Biochemist: The target is an acyl-CoA synthetase from Bosea, or possibly one domain of it: MVRPTADGVQIDLSAPPDLAYLAGHFPEAPIVPGVVQINWAIELAARHLQLVLEAGTQFQVKYRRVFLPGRPVTLTLTNKNGALRFDYADQGDVLSSGSIRLKHGESR

The starting design is a 68-residue minibinder: SLVEQVIIDLERGRLRLEFVVPADLPPEEREAARRRAAAVFLGEPPADVTFVRVSDNVYRAEVPFDLP

This is the structural model for those sequences.
């Protein structure tokens, strides 16, 4: 489910438990790696906000709790004040959040 | 917090990473904190990834990455 918001979108998603890059990372309790969370945020920002990031772009990201596969998670993307912000949340508990400074407002 | 902060510079074909661990940790605990942060971010890092301490609580690395 994709819901438009005032400054972006909210996207309901769940990481499949059988993704190849989850296997072997934490055998007892596989997690979604932080780099995968960033990759998905970039892809979905391009798809839903038409924001394409360029080389030389800097991110600042915090990881607070593990992102477990198979659970419903909401990604919030906000494009405001020259920055793209994202957070992943599980029932209101923030799992990770990040800020990406855009060089010229929206990407071309 | 699992990872206090990662600063990521997006390059063509790779990411330049700075892992920031809590500054109030004793020095002997900072390497363990860096290992945990790298595991949270990368999962199992490739064997050829080198982490360099660039200040008391900041570690730098580079990893392959293709833009989506």
């Amino acid at each position: 489910m994709v819901r438009p918001t005032a400054d972006g979108v909210q996207i309901d998603l769940s990481a499949p438990p059988d993704l190849a890059y989850l296997a072997g990372h934490f055998p007892e309790a596989p997690i979604v790696p932080g780099v995968v969370q960033i990759n998905w945020a970039i892809e979905l920002a391009a798809r839903h906000l038409q924001l394409v990031l360029e080389a030389g772009t800097q991110f600042q990201v915090k990881y607070r709790r593990v992102f477990l596969p198979g659970r419903p998670v909401t990604l919030t993307l906000t494009n405001k004040n020259g920055a793209l912000r994202f957070d992943y949340a599980d029932q209101g508990d923030v799992l990770s959040s990040g800020s990406i400074r855009l060089k010229h407002g929206e990407s071309r | 917090s699992l990872v206090e902060q990662v600063i990521i510079d997006l390059e063509r074909g790779r990411l330049r990473l700075e892992f920031v661990v809590p500054a109030d940790l004793p020095p002997e605990e900072r390497e363990a904190a860096r290992r945990r942060a790298a595991a949270v971010f990368l999962g199992e890092p490739p064997a050829d990834v080198t982490f360099v301490r660039v200040s008391d609580n900041v570690y730098r690395a580079e990893v392959p990455f293709d833009l989506p």

Where do they meet?

Structural biologist: The binder's first strand pairs with the target strand running from G56 to Y63. A binder helix meets target G34 and V35, and the binder's tail lies along target N39, I42 and E43. All structures and effects on binding here are a prediction model's presumably reasonable guesses, not measurements.

Biochemist: Each round alters the best design so far, the template. What does I7K do? The binder's I7 rests against target Q58.

Structural biologist: Predicted affinity increases, and K7 enters the template. The lysine only grazes target F59 and Q60, so its contacts don't explain the gain.

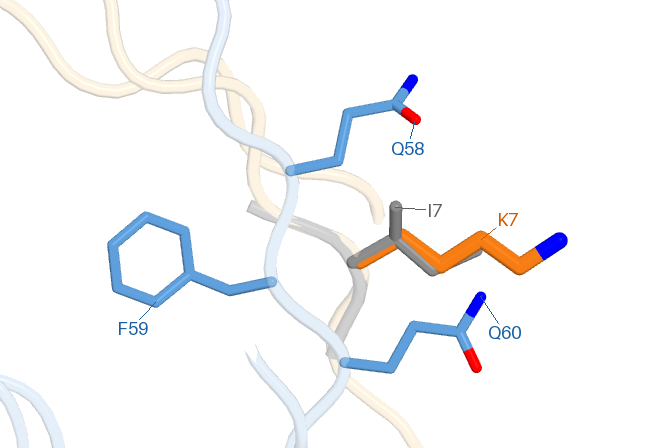
I7K beside target Q58, F59 and Q60, with the old side chain gray, the new one orange and target residues blue. Only one of the repeated predictions is pictured each time, with dashes for its possible hydrogen bonds; a bond that most other predictions lack is treated as absent in the text.

Biochemist: And L67P? That tail leucine sits against target I42 and L53.

Structural biologist: It is expected to hurt. Proline merely brushes target N39 and I42, and binder P68 loses its packing on I42. A short, rigid ring probably covers this hydrophobic patch less well.

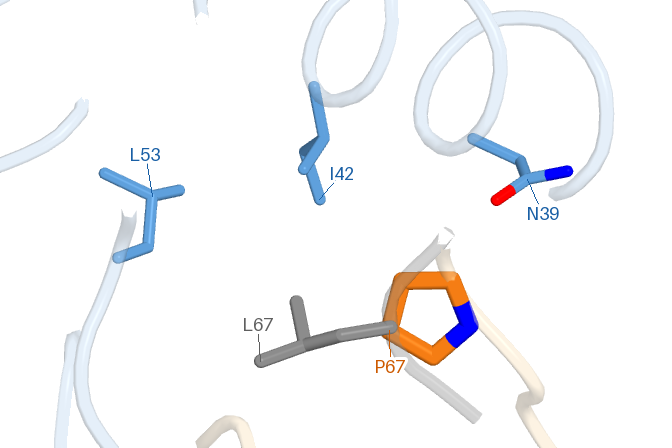
L67P with target N39, I42 and L53.

Biochemist: What about E4P with F41V? Strand residue E4 skims target V61 and K62, while helix residue F41 nestles against target G34, V35, I38 and Y63.

Structural biologist: The pair scores below the template. P4 makes no lasting contact. V41 keeps the backbone hydrogen bonds to target G34 and V35 but packs only against Y63. Proline may distort the strand, though neither substitution is isolated.

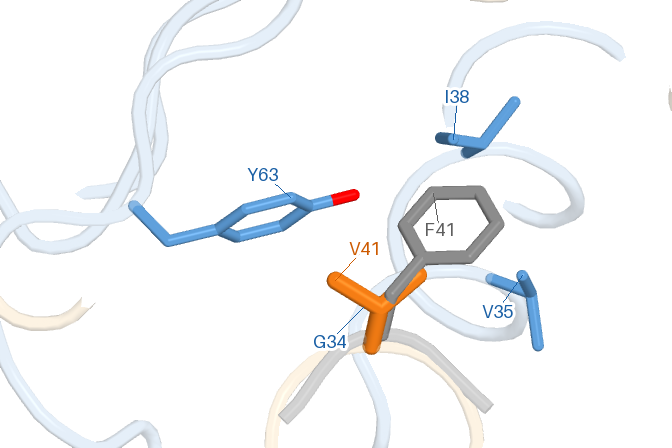
F41V with target G34, V35, I38 and Y63.

Biochemist: Suppose F41V comes with Q5W, replacing a strand glutamine that hydrogen-bonds to target Q60.

Structural biologist: Predicted affinity decreases sharply. W5 leans on Q60 without the hydrogen bond, V41 again covers less surface, and binder F65 leaves target V35. These losses may add up, despite new packing by binder I8 and L15.

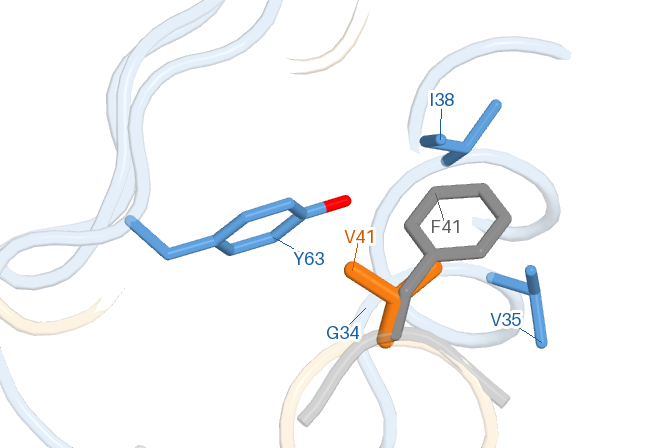
F41V near target G34, V35, I38 and Y63.

Biochemist: How do L2M, I8M and F65W fare? In the strand, L2 touches target Y63 through V66, and I8 pairs with target F59. The tail's F65 contacts target V35, N39 and I42.

Structural biologist: They are predicted to destabilize the complex severely. The binder can't be placed reliably, so there are no contacts to show which substitution matters.

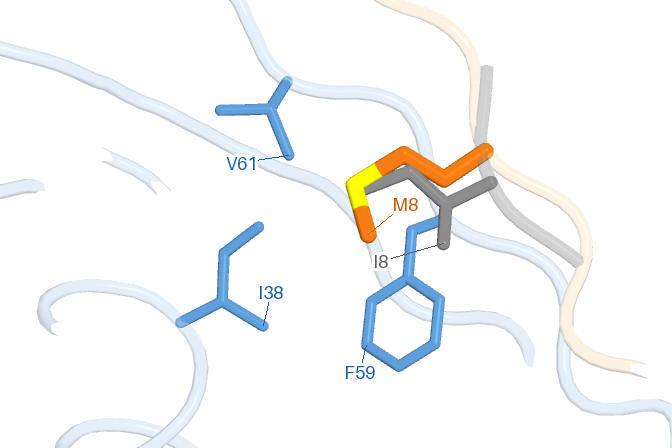
I8M with target I38, F59 and V61.

Biochemist: What does Q5W do alone, at the glutamine bonded to target Q60?

Structural biologist: It scores below the template. Tryptophan spreads over target Q60, V61 and K62, apparently without making up for the hydrogen bond. The drop is larger with F41V, suggesting that valine carries a cost in that pairing.

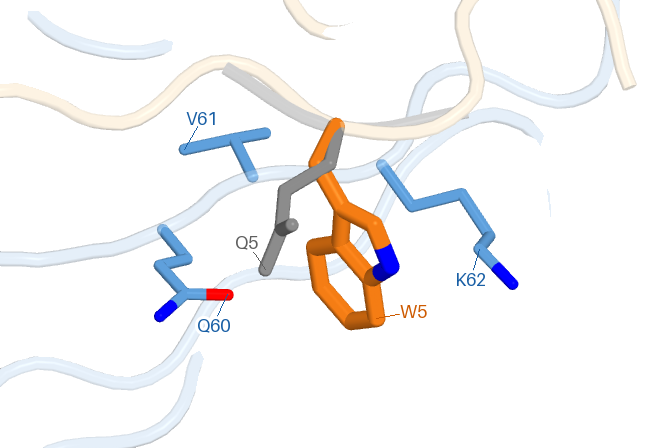
Q5W with target Q60, V61 and K62.

Biochemist: Take E4F, I8L and L42R. E4 lightly touches target V61 and K62, I8 lies on target F59, and the binder helix's L42 grazes target P33.

Structural biologist: The set is expected to hurt. The pose shifts: F4 pairs with target V61, V6 with target F59, and L8 with target G56 and T57, while R42 meets target F26. The strand seems to slip by two residues, which could explain why binder L2 loses packing.

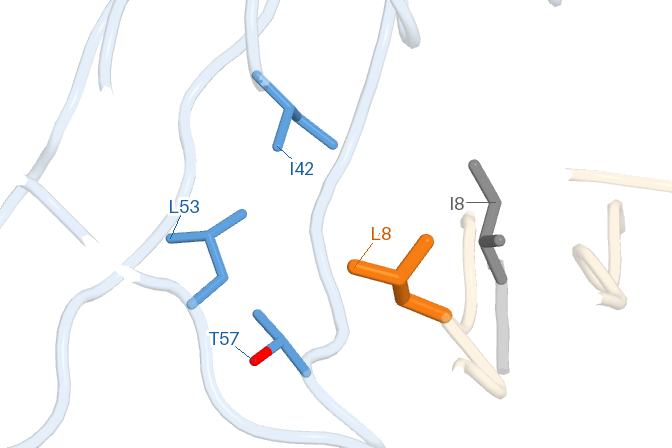
I8L with target I42, L53 and T57, the old binder laid onto the new pose.

Biochemist: And A39I with L67P? A39, in the helix, has no stable contact, and L67 covers target I42 and L53.

Structural biologist: Predicted affinity decreases. I39 reaches target F26, but P67 only skims target N39, and P68 again loses target I42. This resembles L67P alone, making proline the likely cause.

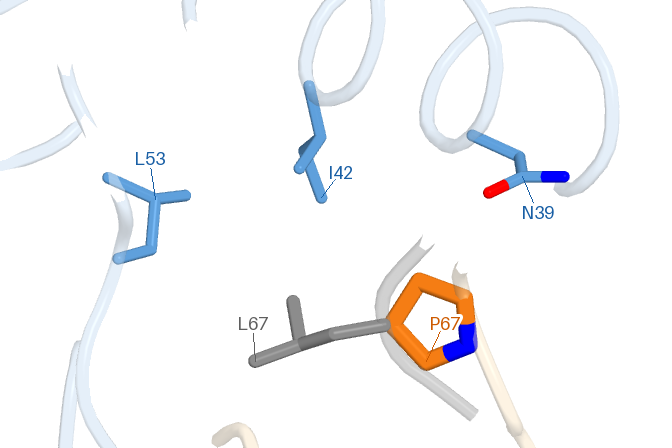
L67P near target N39, I42 and L53.

Biochemist: What happens with I8F, G43D and D66E? I8 sits on target F59, while loop residues G43 and D66 brush target P33 and N39, respectively.

Structural biologist: The design scores far below the template, and no trustworthy arrangement emerges. Phenylalanine might crowd the strand interface, but the three effects can't be separated.

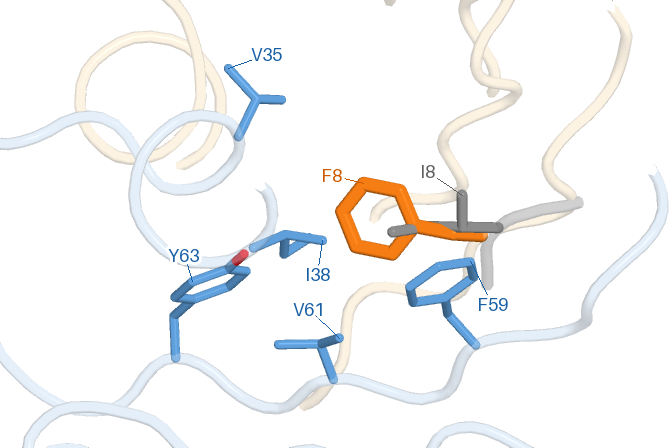
I8F with target V35, I38, F59, V61 and Y63.

Biochemist: How about V3I and E44Q? V3 has a backbone bond and packing with target Y63, and E44, in a loop, grazes target G24 and H25.

Structural biologist: Predicted affinity is essentially unchanged, so the template stays. I3 preserves both interactions, as suits a similar branched hydrophobic residue. Q44 settles against H25 with no evident benefit.

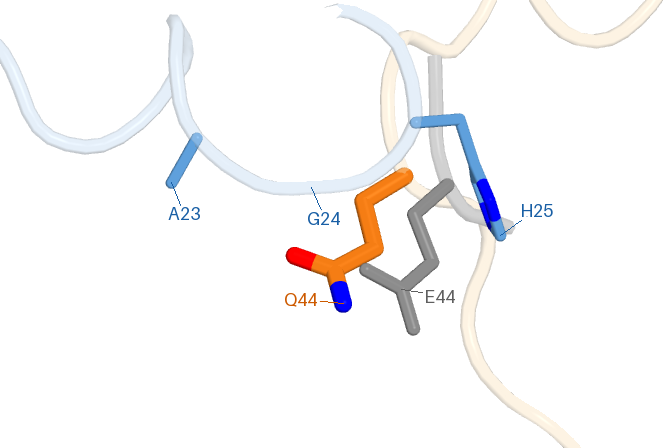
E44Q with target A23, G24 and H25.

Biochemist: And V3T with E44R, starting from those same contacts?

Structural biologist: These are expected to hurt badly. R44 also lies against target H25, but T3 hardly reaches target Y63, and binder L2 loses its backbone bond and its packing on target R64 and R65. A polar residue at position 3 may loosen the strand's end, though arginine could contribute.

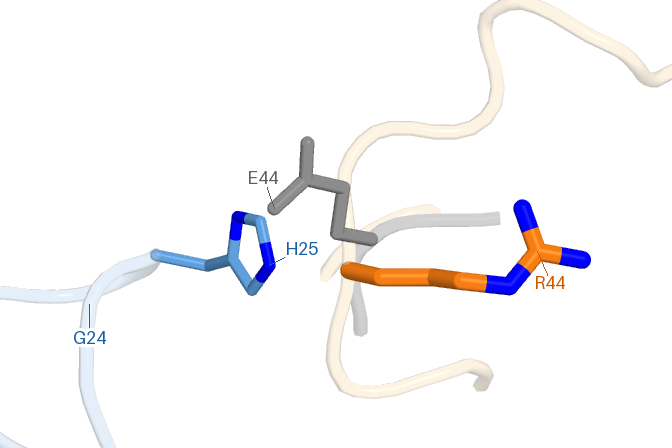
E44R with target G24 and H25.

Biochemist: What of F41N, replacing the ring against target G34, V35, I38 and Y63?

Structural biologist: Predicted affinity decreases steeply, and the binder's position becomes uncertain. Asparagine's polar amide probably suits this largely hydrophobic surface poorly.

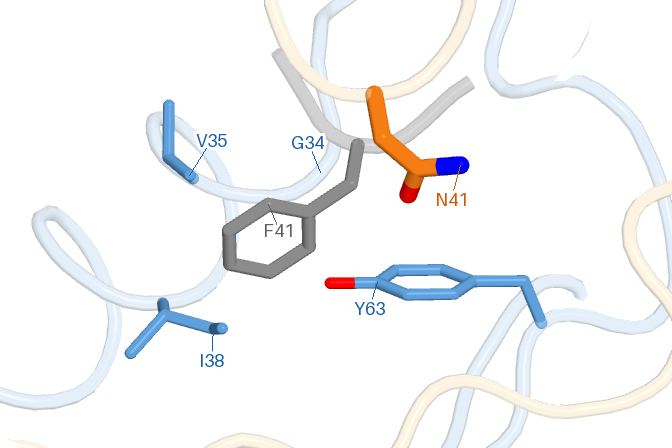
F41N with target G34, V35, I38 and Y63.

Biochemist: And L67M, at the leucine on target I42 and L53?

Structural biologist: It is predicted to destabilize the complex. Methionine makes only glancing contact with target L53 and E54. As with proline, being nonpolar seems insufficient; leucine's branched shape may fit better.

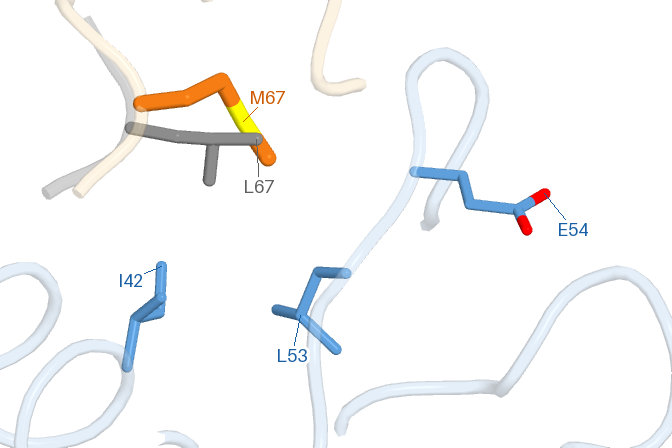
L67M with target I42, L53 and E54.

Biochemist: What does V40N do? This helix valine has a backbone bond to target G34 and leans on target Y63.

Structural biologist: It scores far below the template. N40 keeps the bond but packs against target I31 instead, and binder L2 loses target R64, R65 and V66. Valine against Y63 may help steady the nearby strand end.

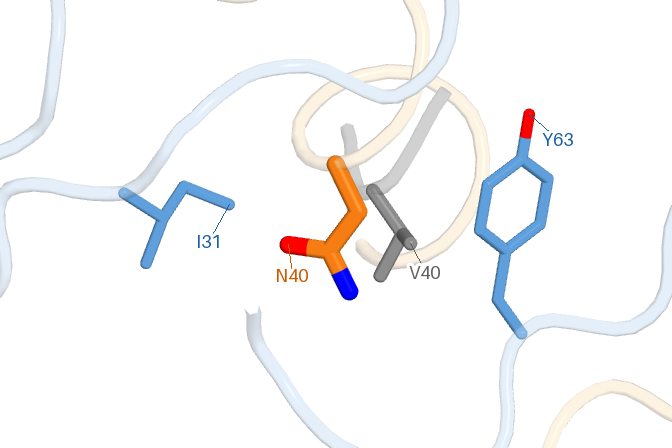
V40N with target I31 and Y63.

Biochemist: Consider E11M, A39I and F41V. Neither E11, in the strand, nor A39 has a persistent contact, while F41 covers target G34, V35, I38 and Y63.

Structural biologist: Together they are expected to help, and all three join the template. M11 brushes target A55, I39 brushes target I31, and V41 retains its backbone bonds and target Y63, while binder F65 loses target V35. These contacts don't explain the gain. Given the earlier rounds, valine's effect may depend on its companions.

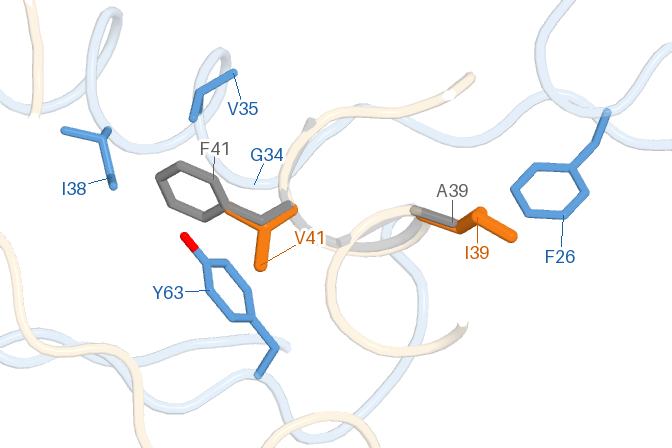
F41V and A39I with target F26, G34, V35, I38 and Y63.

Biochemist: What about I8F, F65L and P68F? I8 now contacts target I38, F59 and V61. F65 lies on target N39 and I42, and P68 on target I42 and E43.

Structural biologist: They are predicted to destabilize the complex greatly. F8 keeps the same partners, but binder D9 loses its hydrogen bond to target Q58. L65 has no steady partner, and F68 moves to target V35 and N39. The rearranged tail, bulk at position 8, or both could be responsible.

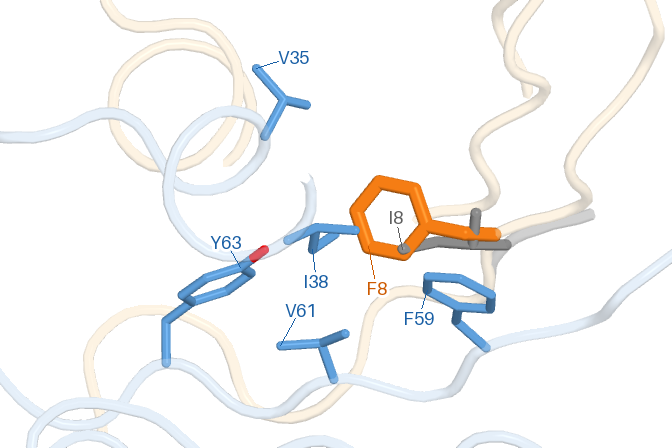
I8F near target V35, I38, F59, V61 and Y63.

Biochemist: And I8V with D9K? I8 has those same contacts, and D9 bonds to target Q58.

Structural biologist: This pair scores above the template, and both are kept. V8 holds on to target F59, and K9 lies along target G56 and Q58. Binder E4 gains a salt bridge to target K62, while binder L10 and L17 gain packing on target I42 and V35. A smaller residue at 8 may let the binder settle closer, though K9 could matter as much.

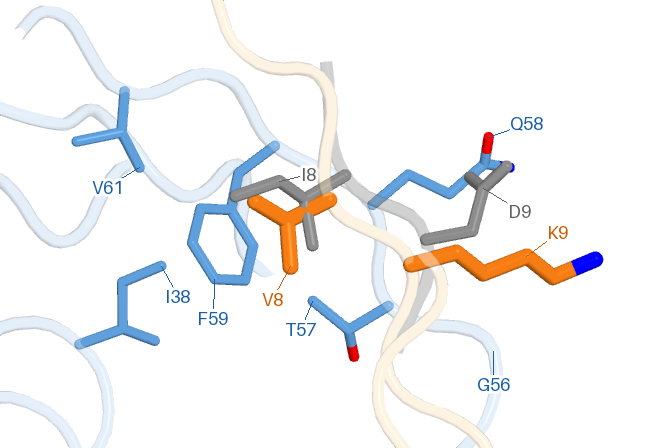
I8V and D9K with target I38, G56, T57, Q58, F59 and V61.

Biochemist: How do L10E and L42F fare? The strand's L10 sits among target I42, L53, T57 and F59, and binder L42 now touches target V35.

Structural biologist: Predicted affinity decreases markedly. F42 still meets V35, and E10 hydrogen-bonds to the target backbone at G56 and T57, but leucine's packing is gone. Placing a charge in that hydrophobic patch is the likelier cause.

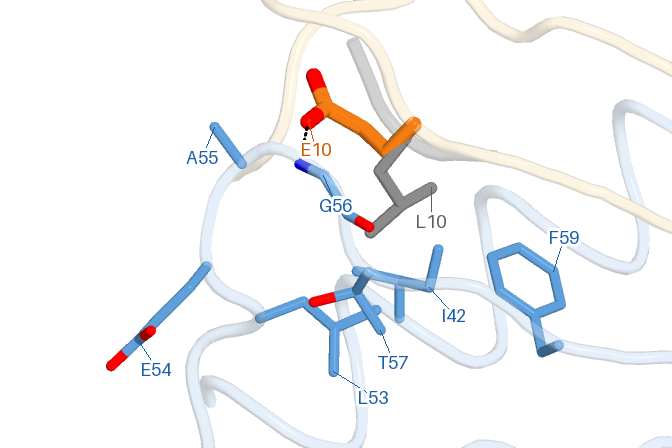
L10E with target I42, L53, G56, T57 and F59.

Biochemist: Which design is best overall?

Structural biologist: The one carrying I7K, I8V, D9K, E11M, A39I and F41V. It scores far above the start, with a confidently predicted interface: SLVEQVKVKLMRGRLRLEFVVPADLPPEEREAARRRAAIVVLGEPPADVTFVRVSDNVYRAEVPFDLP

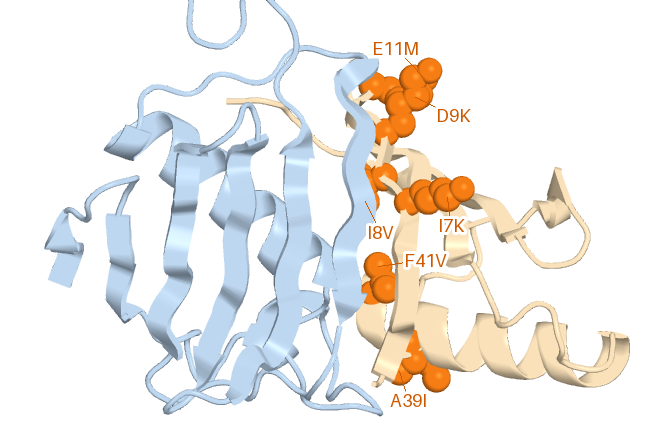
The final complex, with the target pale blue, the binder pale orange and side chains that differ from the start as orange spheres.

Biochemist: So what does this target want from a binder?

Structural biologist: The predictions favor a strand paired in register with target G56 through Y63, through the backbone of binder positions 2, 3, 6, 8 and 10. Those positions carry hydrophobic side chains: leucine at 2 and 10, valine or isoleucine at 3, and valine at 6 and 8. Between them, binder E4 and Q5 offer polar partners to target K62 and Q60. The predictions also favor nonpolar helix residues at 40 and 41 against target Y63, and a tail of F65, L67 and P68 around target I42 and A55.

They argue against asparagine at binder 40 or 41, tryptophan at 5, and proline or methionine at 67. Threonine at 3, proline at 4, phenylalanine, leucine or methionine at 8, and glutamate at 10 also look best avoided, though each appears only alongside other substitutions.